Student: The target is UPF0102 protein HMPREF9709_00868 from Tissierellia: MSNETKVTGRLGEEIASKFLKKHGYTILERNFTTNFAEADIIALYDDTIVIVEVKTRKNFEYTSASQSVNNIKQVKLKNLGLYYIDKWRLYDYNLRFDIIECYWQIKKINHIINAF

The starting nanobody, numbered sequentially along its chain, is: QVQLVESGGGLVQAGGSLRLSCAASGRTISVYPVGWFRQAPGKEREFVAAITNFGGSTYYADSVKGRFTISRDNAKNTVYLQMNSLKPEDTAVYYCAAGLDDDGDLRDPNLYDYWGQGTQVTVSS

Here is the predicted structure of the unmutated complex.
Amino acid sequence: MSNETKVTGRLGEEIASKFLKKHGYTILERNFTTNFAEADIIALYDDTIVIVEVKTRKNFEYTSASQSVNNIKQVKLKNLGLYYIDKWRLYDYNLRFDIIECYWQIKKINHIINAF
Amino acid sequence: QVQLVESGGGLVQAGGSLRLSCAASGRTISVYPVGWFRQAPGKEREFVAAITNFGGSTYYADSVKGRFTISRDNAKNTVYLQMNSLKPEDTAVYYCAAGLDDDGDLRDPNLYDYWGQGTQVTVSS
């Protein structure tokens, strides 16, 4: 077993959160749950509320971000985003959906803006 | 592009009460932590109170604990400072400020990017 630090799904969200903060995002929520969906991270960037799905992957062999979040989950996350906007009356903010891929074997982060 | 305007200041006798308002325009500020600071003539600006984004937690300077209450009304895009049992030492210009996130030290004025112009509070003995 390698002695290198592995990034697990448990830790992937911590890494993604630190990455977003380093790049000028404010973290509003972690693991925000409704009765119909859960968002891994909700972040703020300027005038945009960003719903972030975090994926932990071993290596680059996975390809498309859209393939990693199926259409049913995309709809659920879009509805969760609208729910969040309504809850806090954030109608003057844009809504955006991103994916952050954490590749733990190679210690790489890929941030896919406007993923769906 | 947040603009903050304080109001509610004025002259009041010791022991009296005032409620300050910090009204925001240009953008909804429920996503921002908000702080109140004050500055008396010839003194450094000092922290008074802060409230986290969405209103989850509040913080107070020791000198105002039990007398001042910070709150927010996200529907009105406004933050309030209720000041009770006022003392002559509370005399100052009061400023509201809004920051970027709430995981820093909210007592630190450098966390705040947007500042109001201030409202004068004068407490007579």
């Amino acid at each position: 077993m390698s002695n290198e630090t592995k990034v697990t799904g448990r830790l992937g969200e911590e890494i993604a959160s630190k990455f977003l903060k380093k790049h000028g995002y404010t973290i509003l929520e972690r693991n925000f749950t409704t009765n119909f969906a859960e968002a891994d991270i909700i972040a703020l960037y300027d005038d945009t509320i960003v719903i972030v799905e975090v994926k932990t992957r071993k290596n680059f062999e996975y390809t498309s971000a859209s393939q990693s979040v199926n259409n049913i989950k995309q709809v659920k996350l879009k509805n969760l985003g609208l729910y969040y906007i309504d809850k806090w009356r954030l109608y003057d903010y844009n809504l955006r959906f991103d994916i952050i891929e954490c590749y733990w074997q190679i210690k790489k982060i890929n941030h896919i803006i406007n993923a769906f | 592009q947040v603009q903050l305007v304080e109001s509610g200041g004025g002259l009041v006798q010791a022991g009296g009460s005032l409620r300050l308002s910090c009204a925001a325009s240009g953008r909804t500020i429920s996503v921002y932590p908000v702080g109140w600071f004050r500055q008396a003539p010839g003194k450094e600006r000092e922290f008074v109170a802060a409230i986290t984004n969405f209103g989850g937690s509040t913080y107070y300077a020791d000198s105002v604990k039990g007398r001042f209450t910070i709150s927010r009304d996200n529907a009105k895009n406004t933050v309030y400072l209720q000041m009770n049992s006022l003392k002559p030492e509370d005399t100052a210009v009061y400023y509201c400020a809004a920051g970027l996130d709430d995981d820093g030290d909210l007592r630190d004025p450098n966390l705040y990017d947007y500042w109001g112009q201030g409202t004068q509070v004068t407490v007579s003995s």

Where do they meet?

Tutor: At target strand residues T26 to E29, L44 and I49, helix residues K21, Y84 and W88, and loops around D46 and L90. All structures and binding effects here are computed, not measured. Each mutant of the nanobody is compared with the parent, the best design so far.

Student: In CDR1, V31 packs against target L28, L44, L90 and Y93; in CDR2, N53 grazes target L28. Is V31I/N53M predicted to bind more strongly or more weakly?

Tutor: Much more weakly. No reliable pose emerges, and either mutation could be responsible.

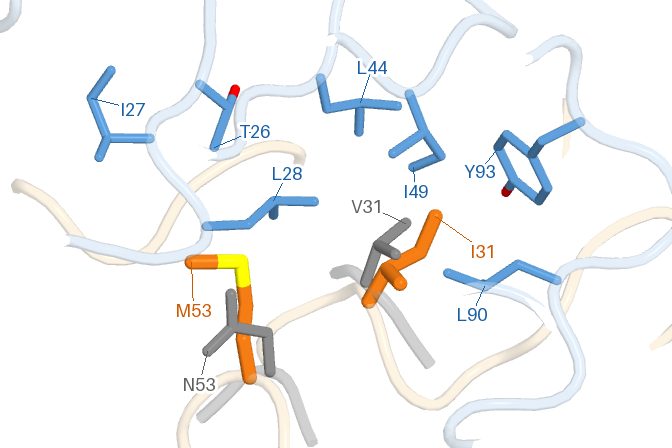
V31I/N53M near target L28, L44 and L90, with old side chains gray, new ones orange and target residues blue. Each close-up shows one of several predicted models, with close polar atoms joined by dashes; some don't hold up in repeat predictions, and the text doesn't count them.

Student: CDR1's T28 touches target L90 and hydrogen-bonds to D92 and Y93, while S30 bonds to target W88's backbone. Would T28I/S30D mature the predicted affinity?

Tutor: No, it erodes it sharply, leaving the pose uncertain. Removing both hydroxyls probably sacrifices hydrogen bonds.

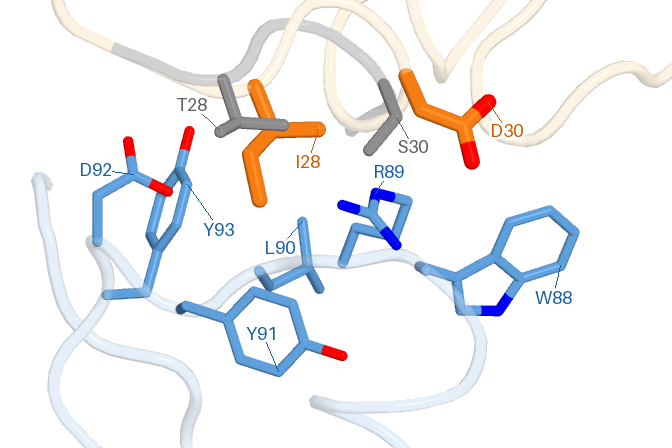
T28I/S30D overlaid on the parent's pose, near target W88 and D92.

Student: CDR2's F54 rests on target L28, Y84 and W88; CDR3's L100 makes a backbone hydrogen bond to target T26. Does F54N/L100F hold the target more firmly in the model?

Tutor: No, far less firmly, without a dependable pose. Lost aromatic packing is a plausible cause, though L100F may contribute.

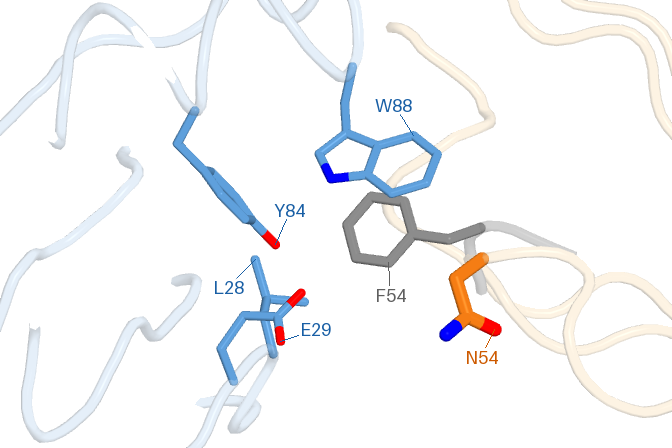
F54N overlaid on the parent's pose, near target Y84 and W88.

Student: In CDR1, R27 forms a salt bridge with target D46 and packs on D47 and Y93; Y32 brushes target L44 and Y93. Summarise the predicted consequence of R27L/Y32H.

Tutor: Greatly reduced binding, with no settled pose. Leucine cannot pair with aspartate's charge, which may matter, but Y32H shares the suspicion.

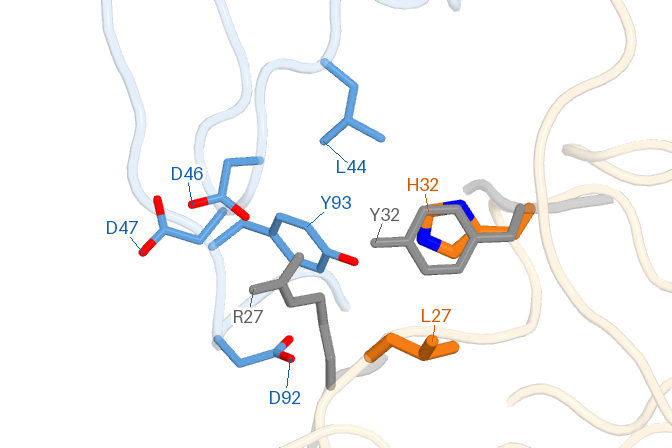
R27L/Y32H overlaid on the parent's pose, near target D46 and Y93.

Student: Does N53R, replacing that light touch on target L28, gain or lose predicted affinity?

Tutor: It gains, and becomes the parent. R53 packs on target L28, while F54 loses that contact. Arginine's long hydrocarbon stem probably reaches the leucine better.

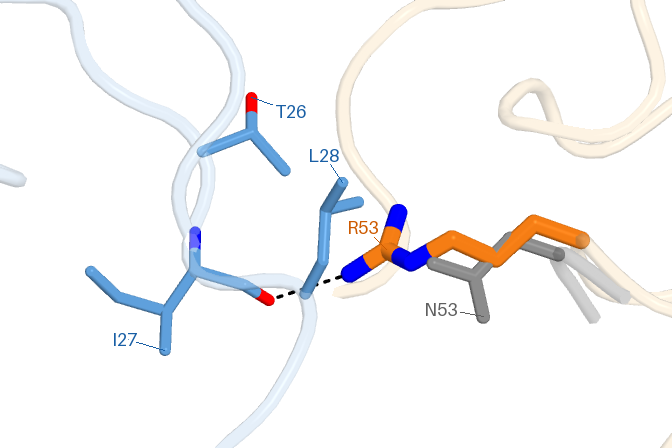
N53R beside target T26, I27 and L28.

Student: F54 now lies against target Y84 and W88. How does F54Y affect modelled binding?

Tutor: Very negatively. It adds only a hydroxyl, yet no trustworthy pose remains to explain the drop.

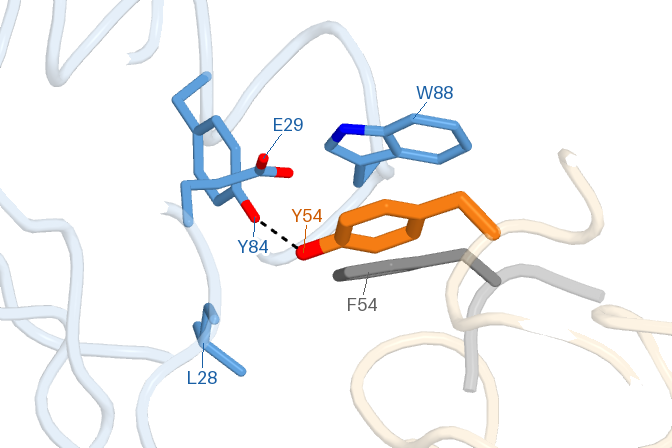
F54Y near target E29, Y84 and W88.

Student: T28 now also bonds to target R89's backbone, and R53 sits on target L28. Stronger or weaker predicted binding for T28I/R53S?

Tutor: Far weaker, with the pose unresolved. Isoleucine lacks the hydroxyl and serine lacks the reach, so either could hurt.

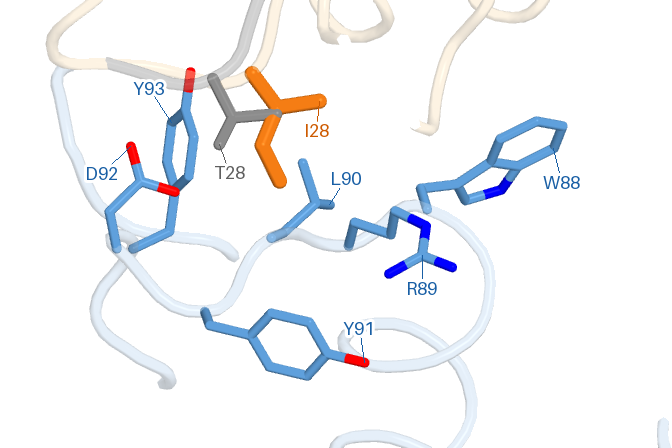
T28I overlaid on the parent's pose, near target R89 and D92.

Student: V31 and R53 both contact target L28. Would V31I/R53L count as maturing affinity in the predictions?

Tutor: No, it erodes it severely, and no clear pose forms. Both V31I mutants so far also change position 53, so isoleucine's own effect is unknown.

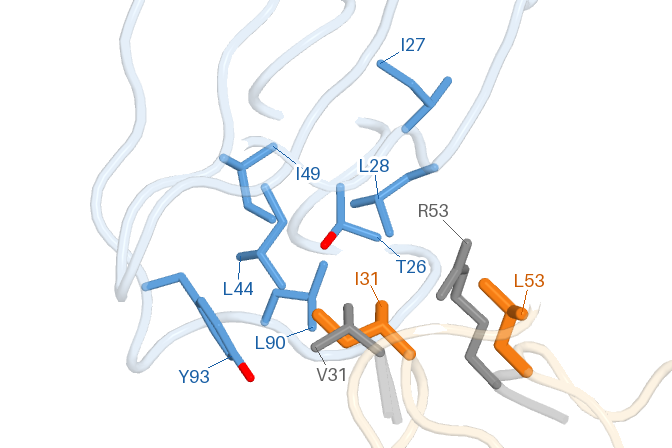
V31I/R53L near target L28, L44 and L90.

Student: S30 bonds to target W88, and V31 occupies the leucine-rich patch. Is S30F/V31W expected to grip more firmly?

Tutor: No, much less firmly, with no convincing pose. Two bulky rings may crowd the site, and serine's hydroxyl is gone.

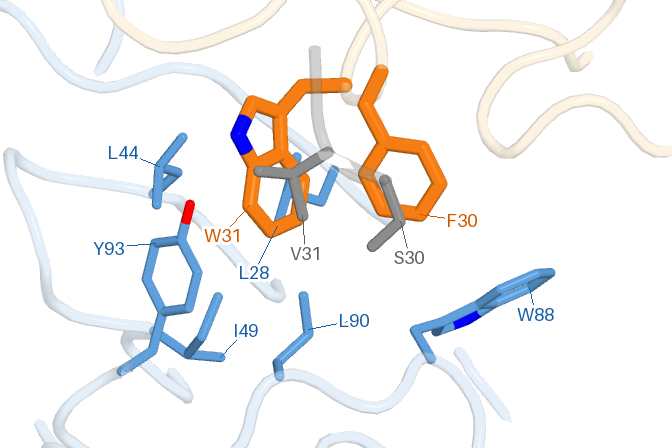
S30F/V31W near target L44, W88 and L90.

Student: Neither I29 in CDR1 nor N110 in CDR3 steadily touches the target. What is the computed consequence of I29L/N110D?

Tutor: Reduced binding. The new residues make no steady contact either, but V31 loses target Y93, perhaps through a shift in loop shape.

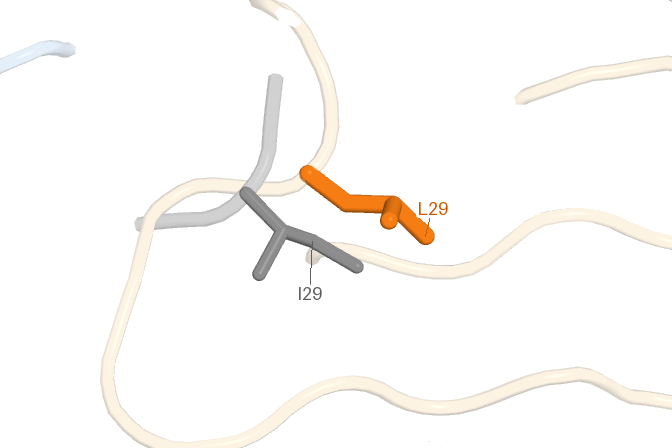
I29L, with no target residue close enough to draw.

Student: V31 retains its hydrophobic contacts in the parent, and L100 its backbone bond to target T26. Does V31I/L100P gain or lose modelled affinity?

Tutor: It gains, and both mutations carry forward. I31 packs on target L28, L44, L90 and Y93, as valine did, while P100 loses the bond and skims target T26 and L44. Isoleucine may fill the patch better, or proline may stiffen CDR3; the credit cannot be divided.

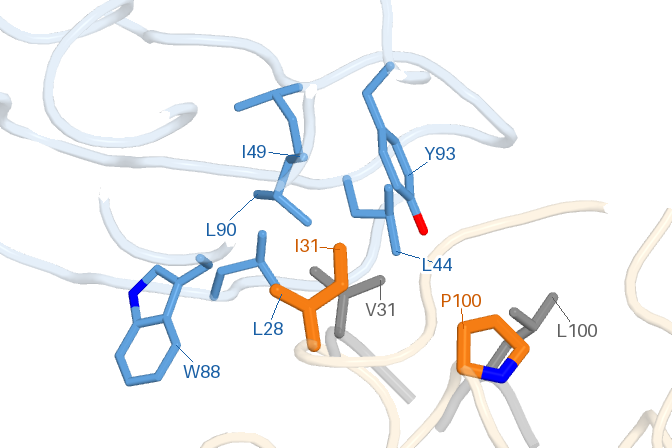
V31I/L100P near target L28, L44 and Y93.

Student: R53 still leans on target L28. How is predicted binding affected by R53V?

Tutor: Very negatively, with no credible pose. A short hydrophobic side chain apparently cannot replace arginine.

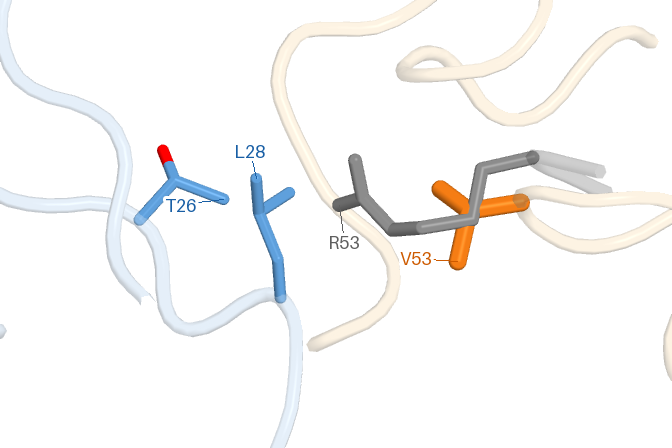
R53V near target T26 and L28.

Student: T28 bonds to target R89, D92 and Y93, and R53 covers target L28. Is T28W/R53Q stronger or weaker in the model?

Tutor: Much weaker, with a doubtful pose. Tryptophan may not fit threonine's place, and glutamine loses arginine's length and charge.

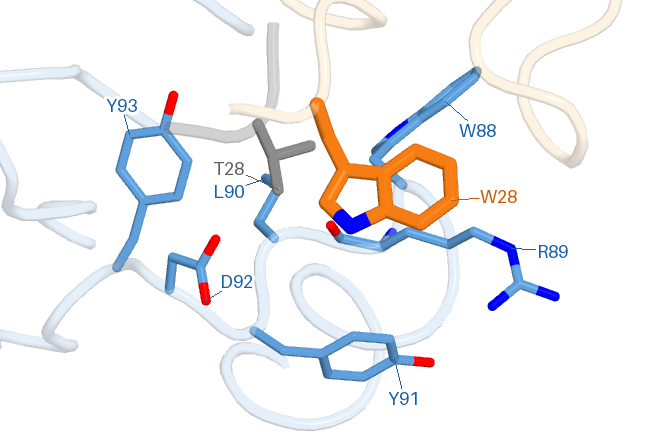
T28W near target R89, L90 and D92.

Student: T28 also packs on target L90. Would T28L alone mature the expected affinity?

Tutor: No, it erodes it heavily, leaving no reliable pose. This isolates position 28: greasy contact seemingly cannot substitute for threonine's compact shape and hydroxyl.

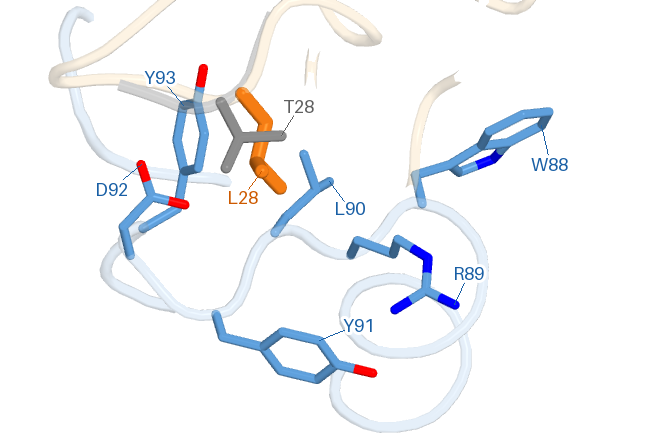
T28L overlaid on the parent's pose, near target L90 and D92.

Student: R53N reverts the residue packed on target L28. Is the target predicted to be held more firmly?

Tutor: No, far less firmly. N53 only grazes the leucine, and P100 gains a backbone hydrogen bond to target T26 that evidently does not compensate. Arginine's reach again seems important.

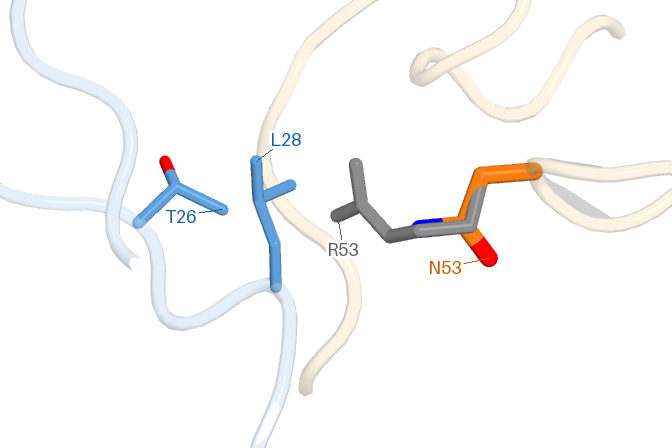
R53N beside target T26 and L28.

Student: F54 now packs only on target W88, and CDR3's D113 has no steady contact. Summarise the predicted effect of F54Y/D113S.

Tutor: Enhanced binding, making this the parent. Y54 hydrogen-bonds to target E29 and Y84 and packs on both and on W88; S113 has no steady contact. Those bonds look helpful, but F54Y alone fared badly earlier, so any benefit may depend on D113S or the inherited V31I/L100P.

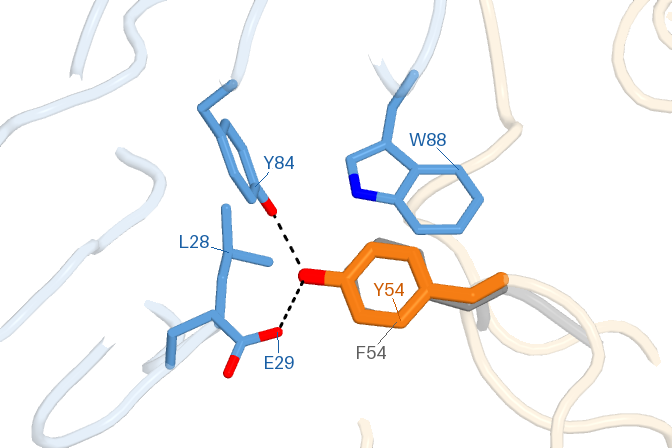
F54Y beside target E29, Y84 and W88.

Student: T28 keeps its hydrogen bonds around target D92, and I31 its hydrophobic patch. Does T28R/I31Y gain or lose computed affinity?

Tutor: It loses a great deal, and the pose is unclear. Arginine might seem suited to target D92, but both replacements are probably too large.

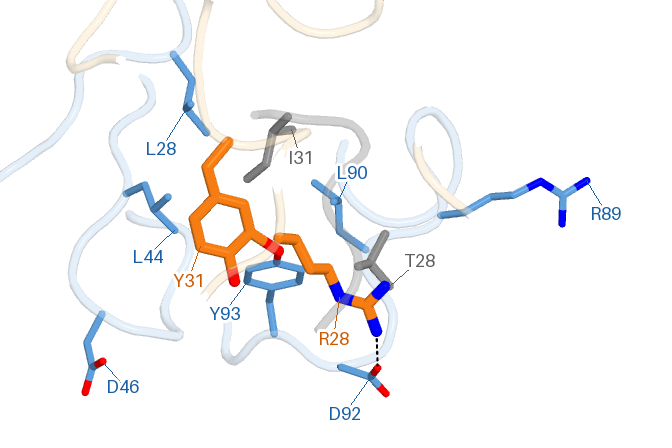
T28R/I31Y near target L44, L90 and D92.

Student: Which design is best overall?

Tutor: V31I/N53R/F54Y/L100P/D113S, predicted to bind far better than the start, with a confidently modelled interface.

Its sequence is: QVQLVESGGGLVQAGGSLRLSCAASGRTISIYPVGWFRQAPGKEREFVAAITRYGGSTYYADSVKGRFTISRDNAKNTVYLQMNSLKPEDTAVYYCAAGPDDDGDLRDPNLYSYWGQGTQVTVSS

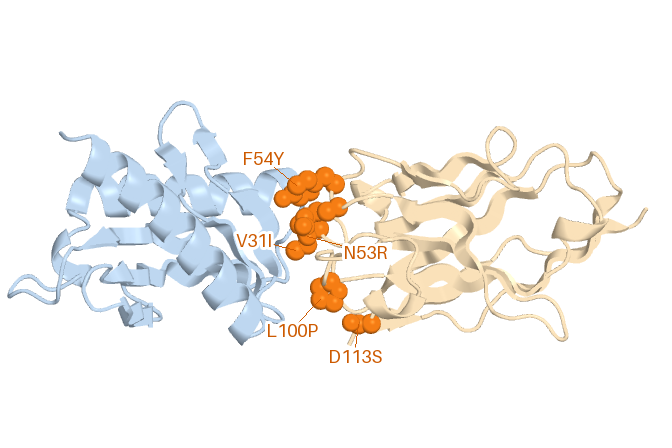
The final complex, with the target pale blue, the nanobody pale orange and mutated side chains as orange spheres.

Student: What does this target want from a binder?

Tutor: The predictions favor an interface led by CDR1: R27 paired with target D46, small hydroxyl-bearing T28 and S30 bonding to the stretch from target W88 to Y93, and a compact branched residue at 31 against target L28, L44, L90 and Y93.

In CDR2, they favor arginine at 53 on target L28 and an aromatic at 54 on target W88, with tyrosine favored only alongside I31, P100 and S113. Binder D103 adds a salt bridge to target K21, and framework A75 touches target R89, though neither is tested by mutation.

They disfavor replacing T28 or R53, and mutants with large rings at 30 or 31 or without R27 also fare poorly, although those changes come only in pairs.